# Point mutations in a nanobody modelled against a Niabella excisionase

The starting design is a 126-residue nanobody (VHH) that meets its target, an excisionase from Niabella, through all three CDR loops and part of the framework. Every structure and effect on binding described here comes from a predictive model and none from a laboratory test. Residues are numbered sequentially along each chain, with no antibody numbering scheme.

Target sequence (possibly a single domain): MNPAKPYTLVMIPAEEWQALKDQLQQIREELRHQREQYKEPGITADYILASVFMKAVDIKKSKLYELIAENKIKTVKKSRHLYVLATEVKRYFTDPDIR

Starting nanobody sequence: QVQLQESGGGLVQAGGSLRLSCAASGNTFSIFKMGWYRQAPGKERELVASILDESATRYADSVKGRFTISRDNAKNTVYLQMNSLKPEDTAVYYCAALELIPSPGGPRILSASEYWGQGTQVTVSS

Computed backbone of the complex, before any changes:
Amino acid sequence: MNPAKPYTLVMIPAEEWQALKDQLQQIREELRHQREQYKEPGITADYILASVFMKAVDIKKSKLYELIAENKIKTVKKSRHLYVLATEVKRYFTDPDIR
Amino acid sequence: QVQLQESGGGLVQAGGSLRLSCAASGNTFSIFKMGWYRQAPGKERELVASILDESATRYADSVKGRFTISRDNAKNTVYLQMNSLKPEDTAVYYCAALELIPSPGGPRILSASEYWGQGTQVTVSS
């Protein structure tokens, strides 16, 4: 036996050890599935300032407020700033009904 | 940092064609959009065409059907094919790039940087 004892031995019943490993695997799989299926707008989505959106789609402020008033883009107001979901840029390019 | 280099401008007769090129160099991984803009004397700069990194495109109404924007992602280069040119297309043409990157302290708010080329003159004679 090495006097320095570089490790600690922990004894656990085999069925409890297997249950813990299964639980950990289930949690890992659930987190992976949640991340893949869960692209919720508003919590995990990427945002840009409304001013950046205007540059990305080449519009002025009057057109931006028209889009907001007609509910054609998703925006969030937070801490005195107006944000647009980043995915709205691609939608502006590809969806003729938004313009 | 991103540098943009335009080429392909010049003098052409009405009805002719030109192809503009814009090569991006430097740290180009986060470029989200590239586009062509033009400014005629006494006028505001206006969008001509833009293209996203996934190849969705937009065109000004005045150039639809005549101009085509395209992108070579391997070379980080965008092109503007200009056909059926008119004297009204006479302007300085600028390439621009928009970069979107994650904010260092906030993973859900993207930062933006805008880069411009020096411009290339296109002159269409009648």
């Amino acid at each position: 036996m090495n006097p320095a004892k570089p490790y600690t031995l922990v004894m656990i019943p085999a069925e409890e050890w297997q249950a813990l490993k299964d639980q950990l695997q289930q949690i890992r799989e659930e987190l992976r599935h949640q991340r893949e299926q869960y692209k919720e707008p508003g919590i995990t989505a990427d945002y840009i300032l409304a001013s950046v959106f205007m540059k990305a789609v080449d519009i002025k402020k009057s057109k931006l407020y028209e889009l907001i008033a007609e509910n054609k883009i998703k925006t969030v107001k937070k801490s005195r700033h107006l944000y647009v979901l980043a995915t709205e840029v691609k939608r502006y390019f590809t969806d003729p009904d938004i313009r | 940092q991103v540098q943009l280099q335009e080429s392909g401008g010049g003098l052409v007769q009405a009805g002719g064609s030109l192809r503009l090129s814009c090569a991006a160099s430097g740290n180009t991984f986060s470029i989200f959009k590239m586009g062509w803009y033009r400014q005629a004397p006494g006028k505001e700069r206006e969008l001509v065409a833009s293209i996203l990194d996934e190849s969705a495109t937009r065109y000004a109404d005045s150039v639809k059907g005549r101009f085509t924007i395209s992108r070579d992602n391997a070379k980080n280069t965008v092109y503007l094919q200009m056909n059926s040119l008119k004297p009204e297309d006479t302007a300085v043409y600028y390439c621009a790039a928009l970069e979107l990157i994650p904010s260092p302290g906030g993973p859900r708010i993207l930062s933006a940087s805008e880069y411009w080329g020096q411009g290339t003159q296109v002159t269409v004679s009648s």

CDR2 covers a helical patch on the target formed by Val89, Lys90, Tyr92 and Phe93. Nanobody Lys33 in CDR1 and Tyr37 in the framework converge on target Asp58, while nanobody Phe32 touches target Val89. CDR3 rests against target Val52 and Ala56 and runs alongside a target strand, where nanobody Arg108 and Leu110 form backbone hydrogen bonds with target Tyr47.

Each mutant carries one mutation in the nanobody and is compared with the parent, meaning the best design at that point.

## p.Leu98Ser

The p.Leu98Ser mutant is predicted to bind far more weakly than the starting design. In the parent, Leu98 of CDR3 lies against Ala56 in a target helix. Serine is shorter and polar, so it probably cannot cover this nonpolar spot. The mutant has no reliable pose in which to check that explanation.

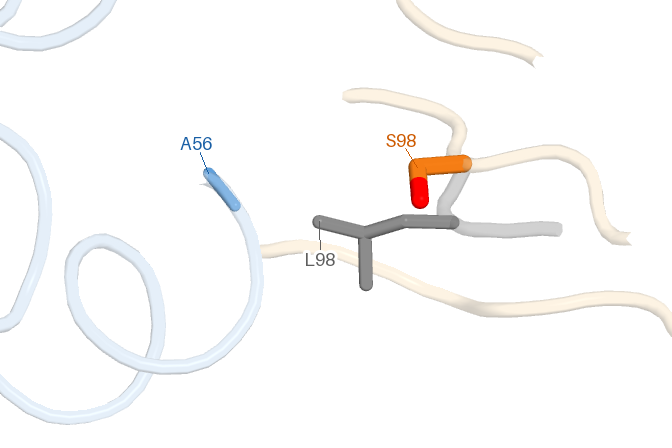
Close-up of p.Leu98Ser near target Ala56, with the old side chain in gray, the new one in orange and the target in blue. Only one of the repeated predictions is pictured each time, with dashes for its possible hydrogen bonds; the text counts only contacts that most of the models share.

## p.Ser50Ala

Predicted affinity decreases sharply with p.Ser50Ala. Ser50 in CDR2 touches the ring of target Phe93 in the parent, and the mutant cannot be placed on the target with confidence. Alanine removes only a hydroxyl, which makes no evident hydrogen bond to the target, so the contacts do not explain the size of the loss.

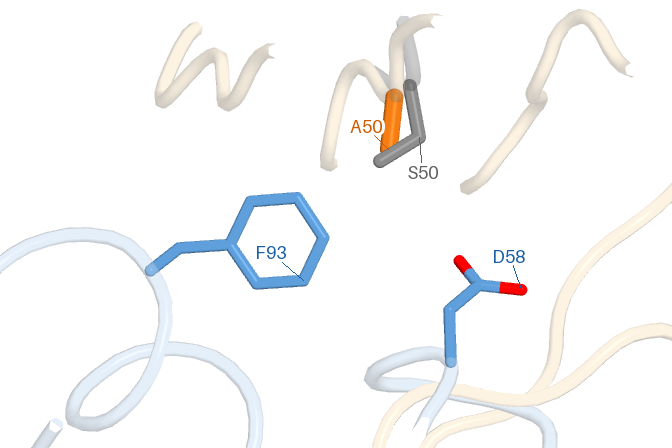
Close-up of p.Ser50Ala with target Asp58 and Phe93, the mutant overlaid on the parent's pose.

## p.Arg58Tyr

With p.Arg58Tyr, the modelled interaction gets much weaker. The parent's Arg58, in CDR2, hydrogen-bonds to the backbone of target Val57 and lies against target Tyr92 and Phe93, although it also comes close to the like charge of target Arg99. Tyrosine would remove that repulsion, but its rigid ring may be unable to combine nonpolar contact with the same hydrogen bond. No dependable pose emerges.

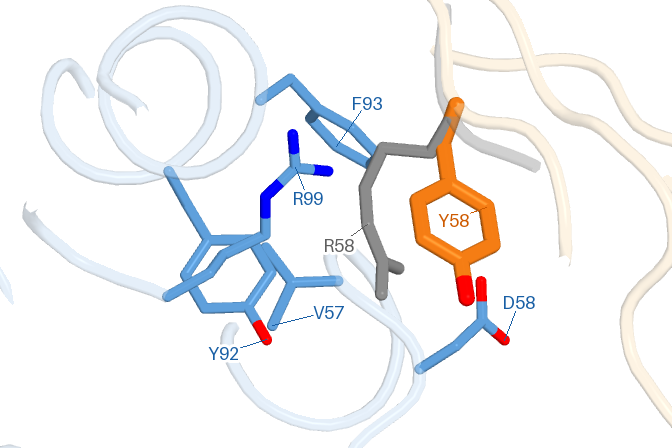
Close-up of p.Arg58Tyr with target Val57, Asp58, Tyr92, Phe93 and Arg99.

## p.Arg58Pro

The p.Arg58Pro mutation is expected to reduce affinity greatly. Proline keeps contact with target Phe93 but loses target Tyr92 and the hydrogen bond to target Val57. The pose shifts, and CDR2 loosens: nanobody Ser50 leaves target Phe93, and nanobody Leu52 leaves target Val89 and Lys90. New CDR3 contacts with target Asp46 and Leu49 do not compensate. Both replacements suggest that arginine's reach and hydrogen bonding outweigh the nearby positive charge.

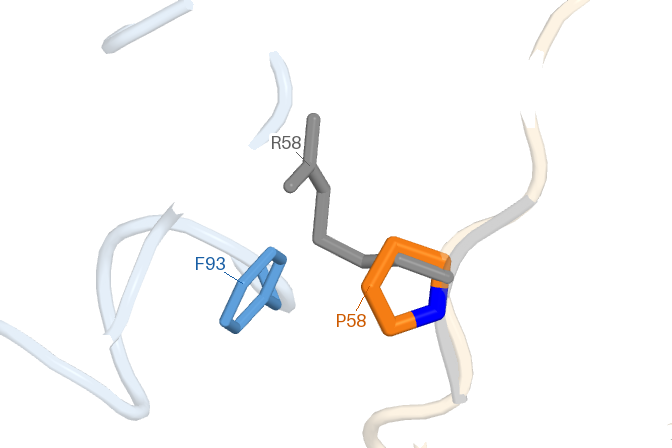
Close-up of p.Arg58Pro with target Phe93, the parent overlaid on the mutant's pose.

## p.Ala56Trp

A large decrease in predicted affinity follows p.Ala56Trp. In the parent, this CDR2 alanine sits directly against target Phe93. Tryptophan could in principle stack with that ring, but the mutant yields no trustworthy pose. A plausible reading is that the gap suits a methyl group and is too narrow for an indole.

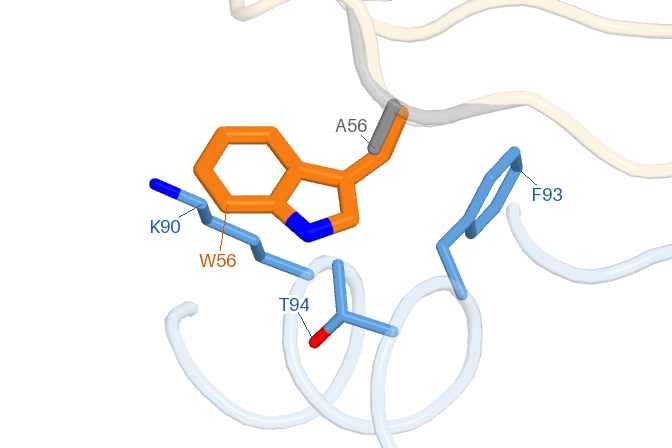
Close-up of p.Ala56Trp with target Lys90, Phe93 and Thr94, the mutant overlaid on the parent's pose.

## p.Leu110Tyr

The p.Leu110Tyr mutant is predicted to bind more tightly. The original CDR3 leucine touches target Asp46 and Ile48 and pairs its backbone with target Tyr47. Tyrosine gives up the Ile48 contact, keeps the others and adds a backbone hydrogen bond with target Leu49. Nanobody Arg108 also settles against target Asp46. Because the new hydrogen bond belongs to the main chain, tyrosine probably helps by seating CDR3 better along the target strand, a conformation that aromatic residues tend to favor. This mutant becomes the parent.

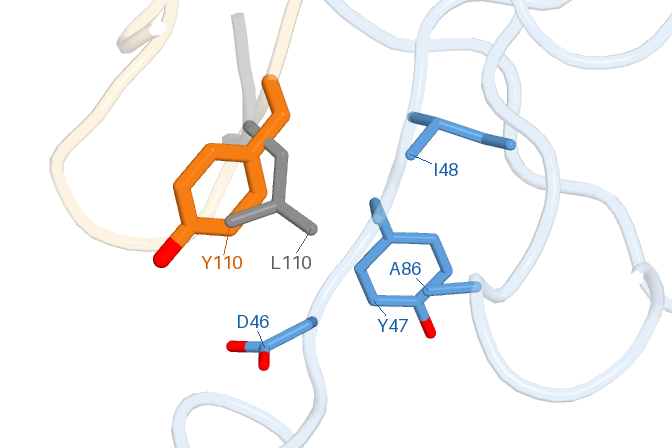
Close-up of p.Leu110Tyr with target Asp46, Tyr47, Ile48 and Ala86.

## p.Lys33Phe

Predicted affinity is essentially unchanged by p.Lys33Phe. Lys33 in CDR1 forms a salt bridge with target Asp58, hydrogen-bonds to the backbone of target Lys55 and touches target Ala56. Phenylalanine retains only the Ala56 contact, and nanobody Tyr37 also lets go of target Asp58. In exchange, the new ring reaches target Phe93 and nanobody Phe32 meets target Val52. The nonpolar gains appear to offset the polar losses, and the parent is retained.

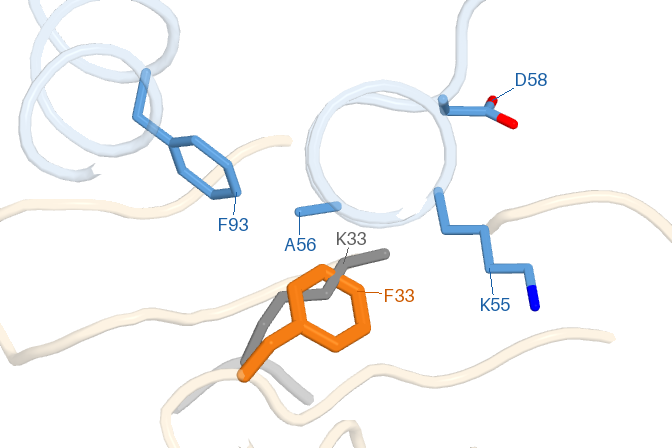
Close-up of p.Lys33Phe with target Lys55, Ala56, Asp58 and Phe93.

## p.Leu52Tyr

The modelled interaction gets far weaker with p.Leu52Tyr. At this CDR2 position, tyrosine touches the same target residues as leucine: Val89, Lys90 and Phe93. The losses fall on its neighbors. Nanobody Ser50 parts from target Phe93, and both the hydrogen bond from nanobody Ser55 and the contact from nanobody Ala56 to target Lys90 disappear. The larger ring seems to prop the loop away from the helix.

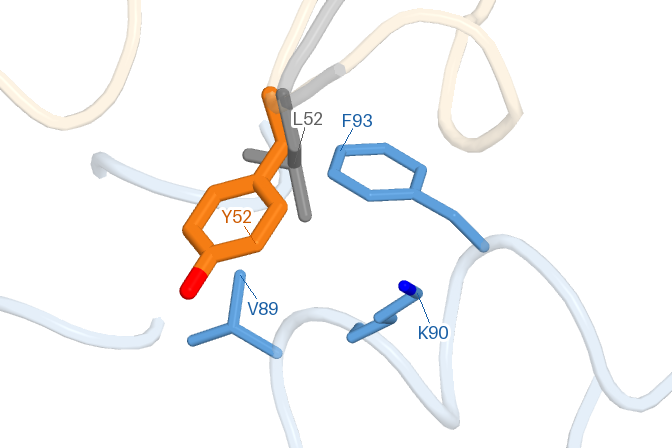
Close-up of p.Leu52Tyr with target Val89, Lys90 and Phe93.

## p.Asp53Tyr

The p.Asp53Tyr mutation is expected to reduce affinity. Asp53 in CDR2 forms a salt bridge with target Lys90, whereas tyrosine finds no lasting partner on the target. Nanobody Ser55 and Ala56 lose their hold on the same lysine, which suggests that the carboxylate helps position it for the rest of the loop. A new contact between nanobody Glu114 and target Lys55 does not make up the difference.

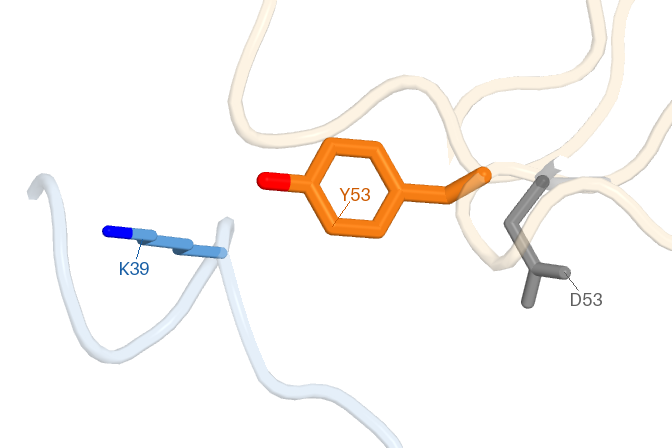
Close-up of p.Asp53Tyr with target Lys39, the parent overlaid on the mutant's pose.

## p.Leu52Phe

The p.Leu52Phe mutant is predicted to bind much more weakly. Phenylalanine stays against target Lys90 and Phe93 but lacks leucine's contact with target Val89. Nanobody Ser50 again separates from target Phe93, and nanobody Arg58 moves away from target Tyr92 and Arg99. Since both aromatic replacements fare badly, the difficulty probably lies in the size and shape of the ring and not in tyrosine's hydroxyl.

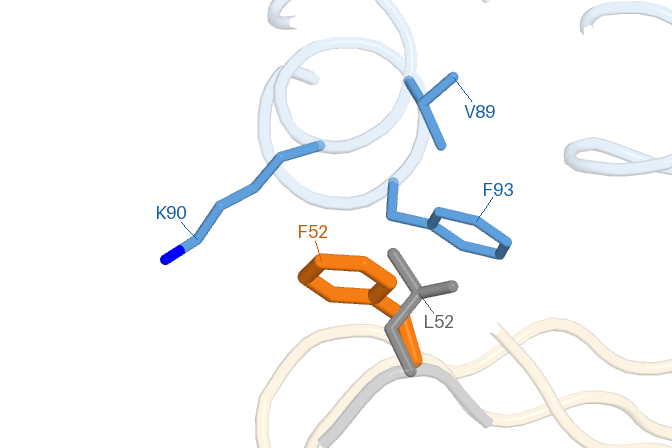
Close-up of p.Leu52Phe with target Val89, Lys90 and Phe93.

## p.Ser50Ala in the Tyr110 parent

In the parent carrying Tyr110, p.Ser50Ala again causes a steep decrease in predicted affinity. The serine touches target Phe93, and the alanine mutant has no credible placement. The improved CDR3 therefore does not rescue this mutation. The hydroxyl might support the local shape of the nanobody, but the interface contacts cannot establish that.

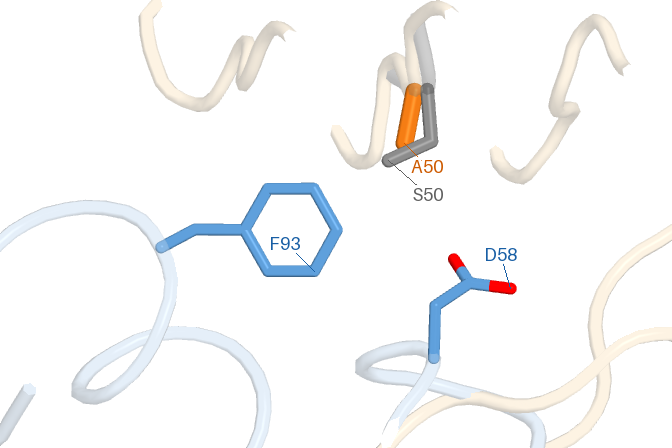
Close-up of p.Ser50Ala with target Asp58 and Phe93, the mutant overlaid on the parent's pose.

## p.Lys33Arg

With p.Lys33Arg, the modelled interaction stays about as strong as the parent's. Arginine preserves the salt bridge to target Asp58 and the hydrogen bond to the backbone of target Lys55. It replaces lysine's nonpolar contact with target Ala56 by a hydrogen bond to that residue's backbone, and nanobody Glu114 gains a salt bridge with target Lys55. The two basic side chains appear to do much the same job, and Lys33 stays.

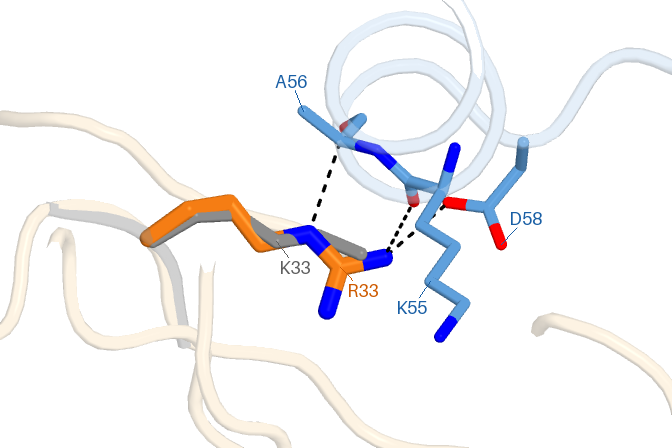
Close-up of p.Lys33Arg with target Lys55, Ala56 and Asp58, the parent overlaid on the mutant's pose.

## p.Leu98Val

Predicted affinity decreases greatly with p.Leu98Val. In the current parent, Leu98 lies against target Lys55 and Ala56, while valine makes no sustained contact with the target. Valine is nonpolar, so hydrophobicity alone is not enough here. Like serine it is shorter than leucine, which suggests that this CDR3 position needs the length to reach the helix.

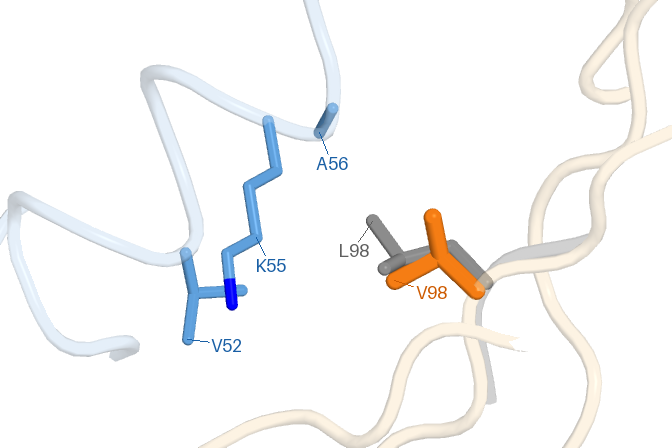
Close-up of p.Leu98Val with target Val52, Lys55 and Ala56.

## p.Ile109Leu

The p.Ile109Leu mutation is expected to enhance affinity. Isoleucine at this CDR3 position touches only Tyr83 of the target, whereas leucine also reaches target Tyr47 and Lys78. Nanobody Ser103 gains a hydrogen bond to target Tyr83 as well. Leucine has the same composition as isoleucine but branches one carbon farther from the backbone, which probably fits it better among the tyrosine rings and the lysine's aliphatic chain. This mutant, carrying p.Ile109Leu/p.Leu110Tyr, becomes the parent.

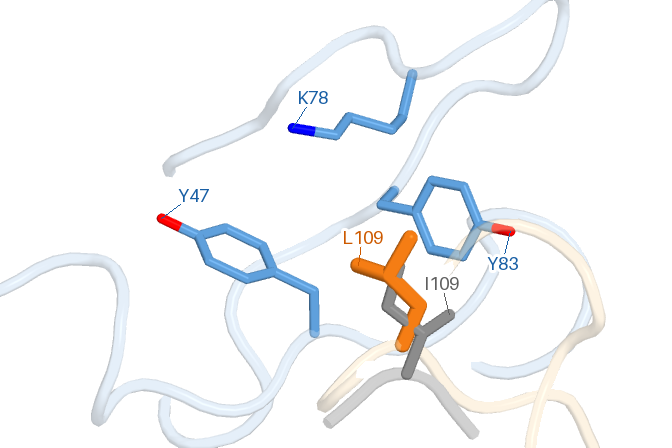
Close-up of p.Ile109Leu with target Tyr47, Lys78 and Tyr83.

## p.Gly106Asn

The modelled interaction gets much weaker with p.Gly106Asn. Neither residue makes a persistent target contact at this CDR3 position, yet the pose shifts. The nanobody loses the contacts of Phe32 with target Ala56 and Leu52 with target Val89, along with the hydrogen bond from Ser103 to target Tyr83. Gains between nanobody Lys33 and the backbone of target Ala56, and between nanobody Glu44 and target Lys60, do not offset this. The effect appears indirect, perhaps because the loop relies on glycine's backbone freedom to turn.

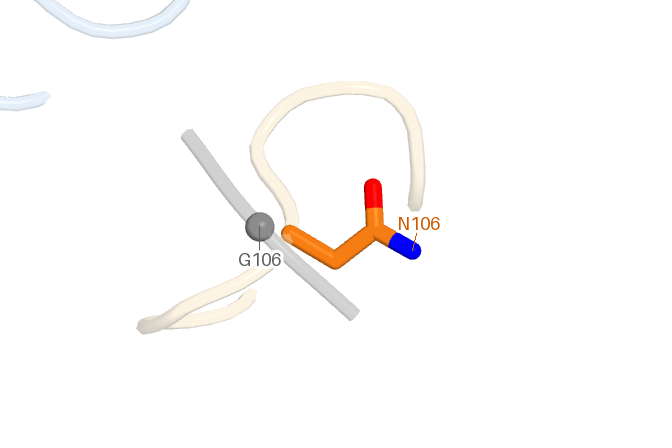
Close-up of p.Gly106Asn, with the parent overlaid on the mutant's pose and no target residue near enough to draw.

## p.Ala112Gly

The p.Ala112Gly mutant is predicted to bind about as tightly as the parent. Ala112 in CDR3 rests against target Val52, which glycine only grazes. Nanobody Leu98 picks up contact with that valine and nanobody Leu100 meets target Ile48, while nanobody Phe32 leaves target Ala56. Other side chains seem able to cover for the missing methyl group, and the parent is kept.

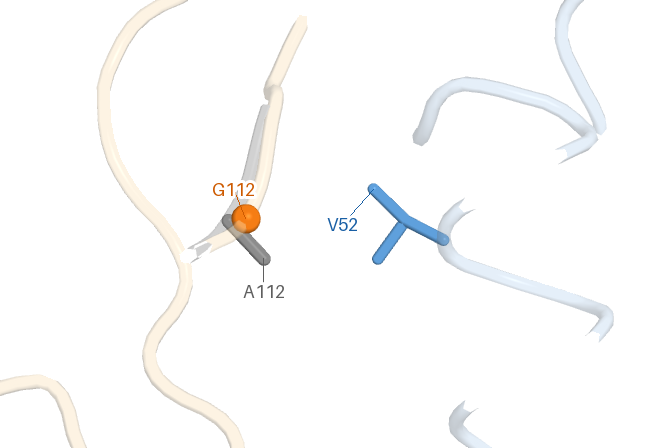
Close-up of p.Ala112Gly with target Val52, the parent overlaid on the mutant's pose.

## p.Ser111Asp

No appreciable change in predicted affinity accompanies p.Ser111Asp. Ser111 in CDR3 only brushes target Leu49 and Val52, and aspartate makes firmer contact with Leu49. Its charge finds no partner on the target, which may explain why the closer fit brings no benefit. The mutation is not carried forward.

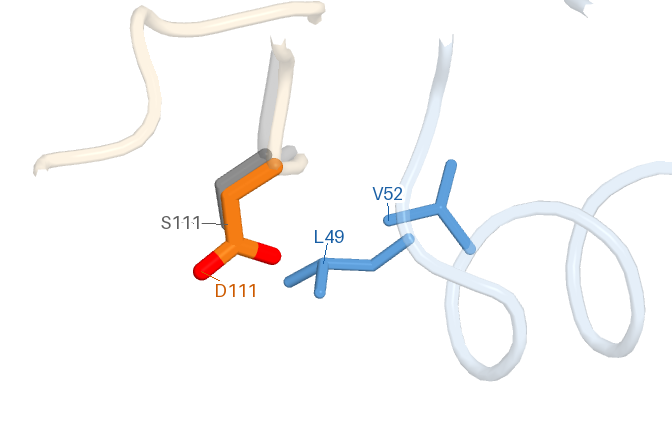
Close-up of p.Ser111Asp with target Leu49 and Val52, the parent overlaid on the mutant's pose.

## p.Ala112Ser

The p.Ala112Ser mutation is expected to leave affinity much as it is. Serine keeps alanine's contact with target Val52, and nanobody Leu100 gains one with target Ile48, but the added hydroxyl forms no hydrogen bond to the target. Together with the glycine result, this suggests that small residues are interchangeable here. The parent is retained.

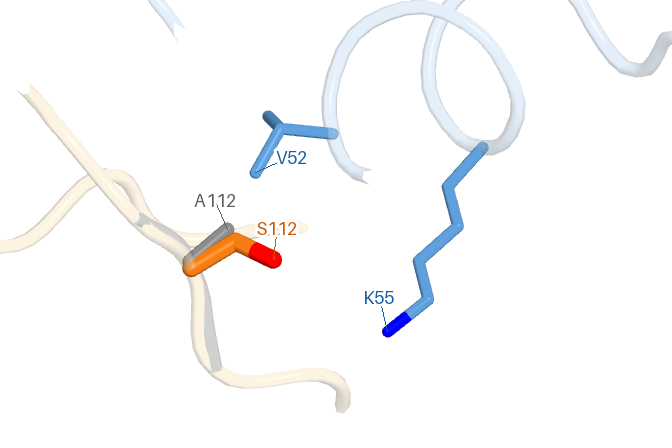
Close-up of p.Ala112Ser with target Val52 and Lys55.

## The p.Ile109Leu/p.Leu110Tyr design

The best design overall is p.Ile109Leu/p.Leu110Tyr. It is predicted to bind far more tightly than the starting nanobody, and its interface is modelled with confidence. Beside the two mutations, nanobody Arg108 hydrogen-bonds to the backbone of target Ile43, Thr44 and Ala45 and forms a salt bridge with target Asp46.

Final nanobody sequence: QVQLQESGGGLVQAGGSLRLSCAASGNTFSIFKMGWYRQAPGKERELVASILDESATRYADSVKGRFTISRDNAKNTVYLQMNSLKPEDTAVYYCAALELIPSPGGPRLYSASEYWGQGTQVTVSS

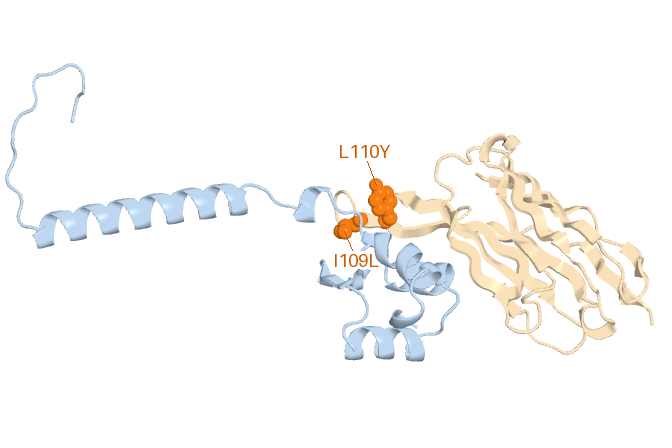
The whole final complex, with the target in pale blue, the nanobody in pale orange and the side chains changed by p.Ile109Leu/p.Leu110Tyr as orange spheres.

## What the predictions favor against this target

The predictions favor a CDR3 that pairs its backbone with the target strand at Tyr47 and Leu49. On the nanobody, tyrosine at 110 supports this pairing, and leucine at 109 fits against target Tyr47, Lys78 and Tyr83. Position 98 appears to need leucine's length to reach target Lys55 and Ala56, and Gly106 is best preserved even though it has no steady hold on the target.

Around target Phe93, the models favor a close-fitting CDR2 with Ser50, Leu52 and Ala56. They also favor nanobody Asp53 opposite target Lys90, and nanobody Arg58 reaching the backbone of target Val57. There is more latitude at nanobody position 33 (lysine, arginine or phenylalanine), 111 (serine or aspartate) and 112 (alanine, glycine or serine).

The changes to avoid in the nanobody, on these predictions, are aromatic rings at 52, 53, 56 or 58, proline at 58, loss of the Ser50 hydroxyl, shorter side chains at 98 and asparagine at 106.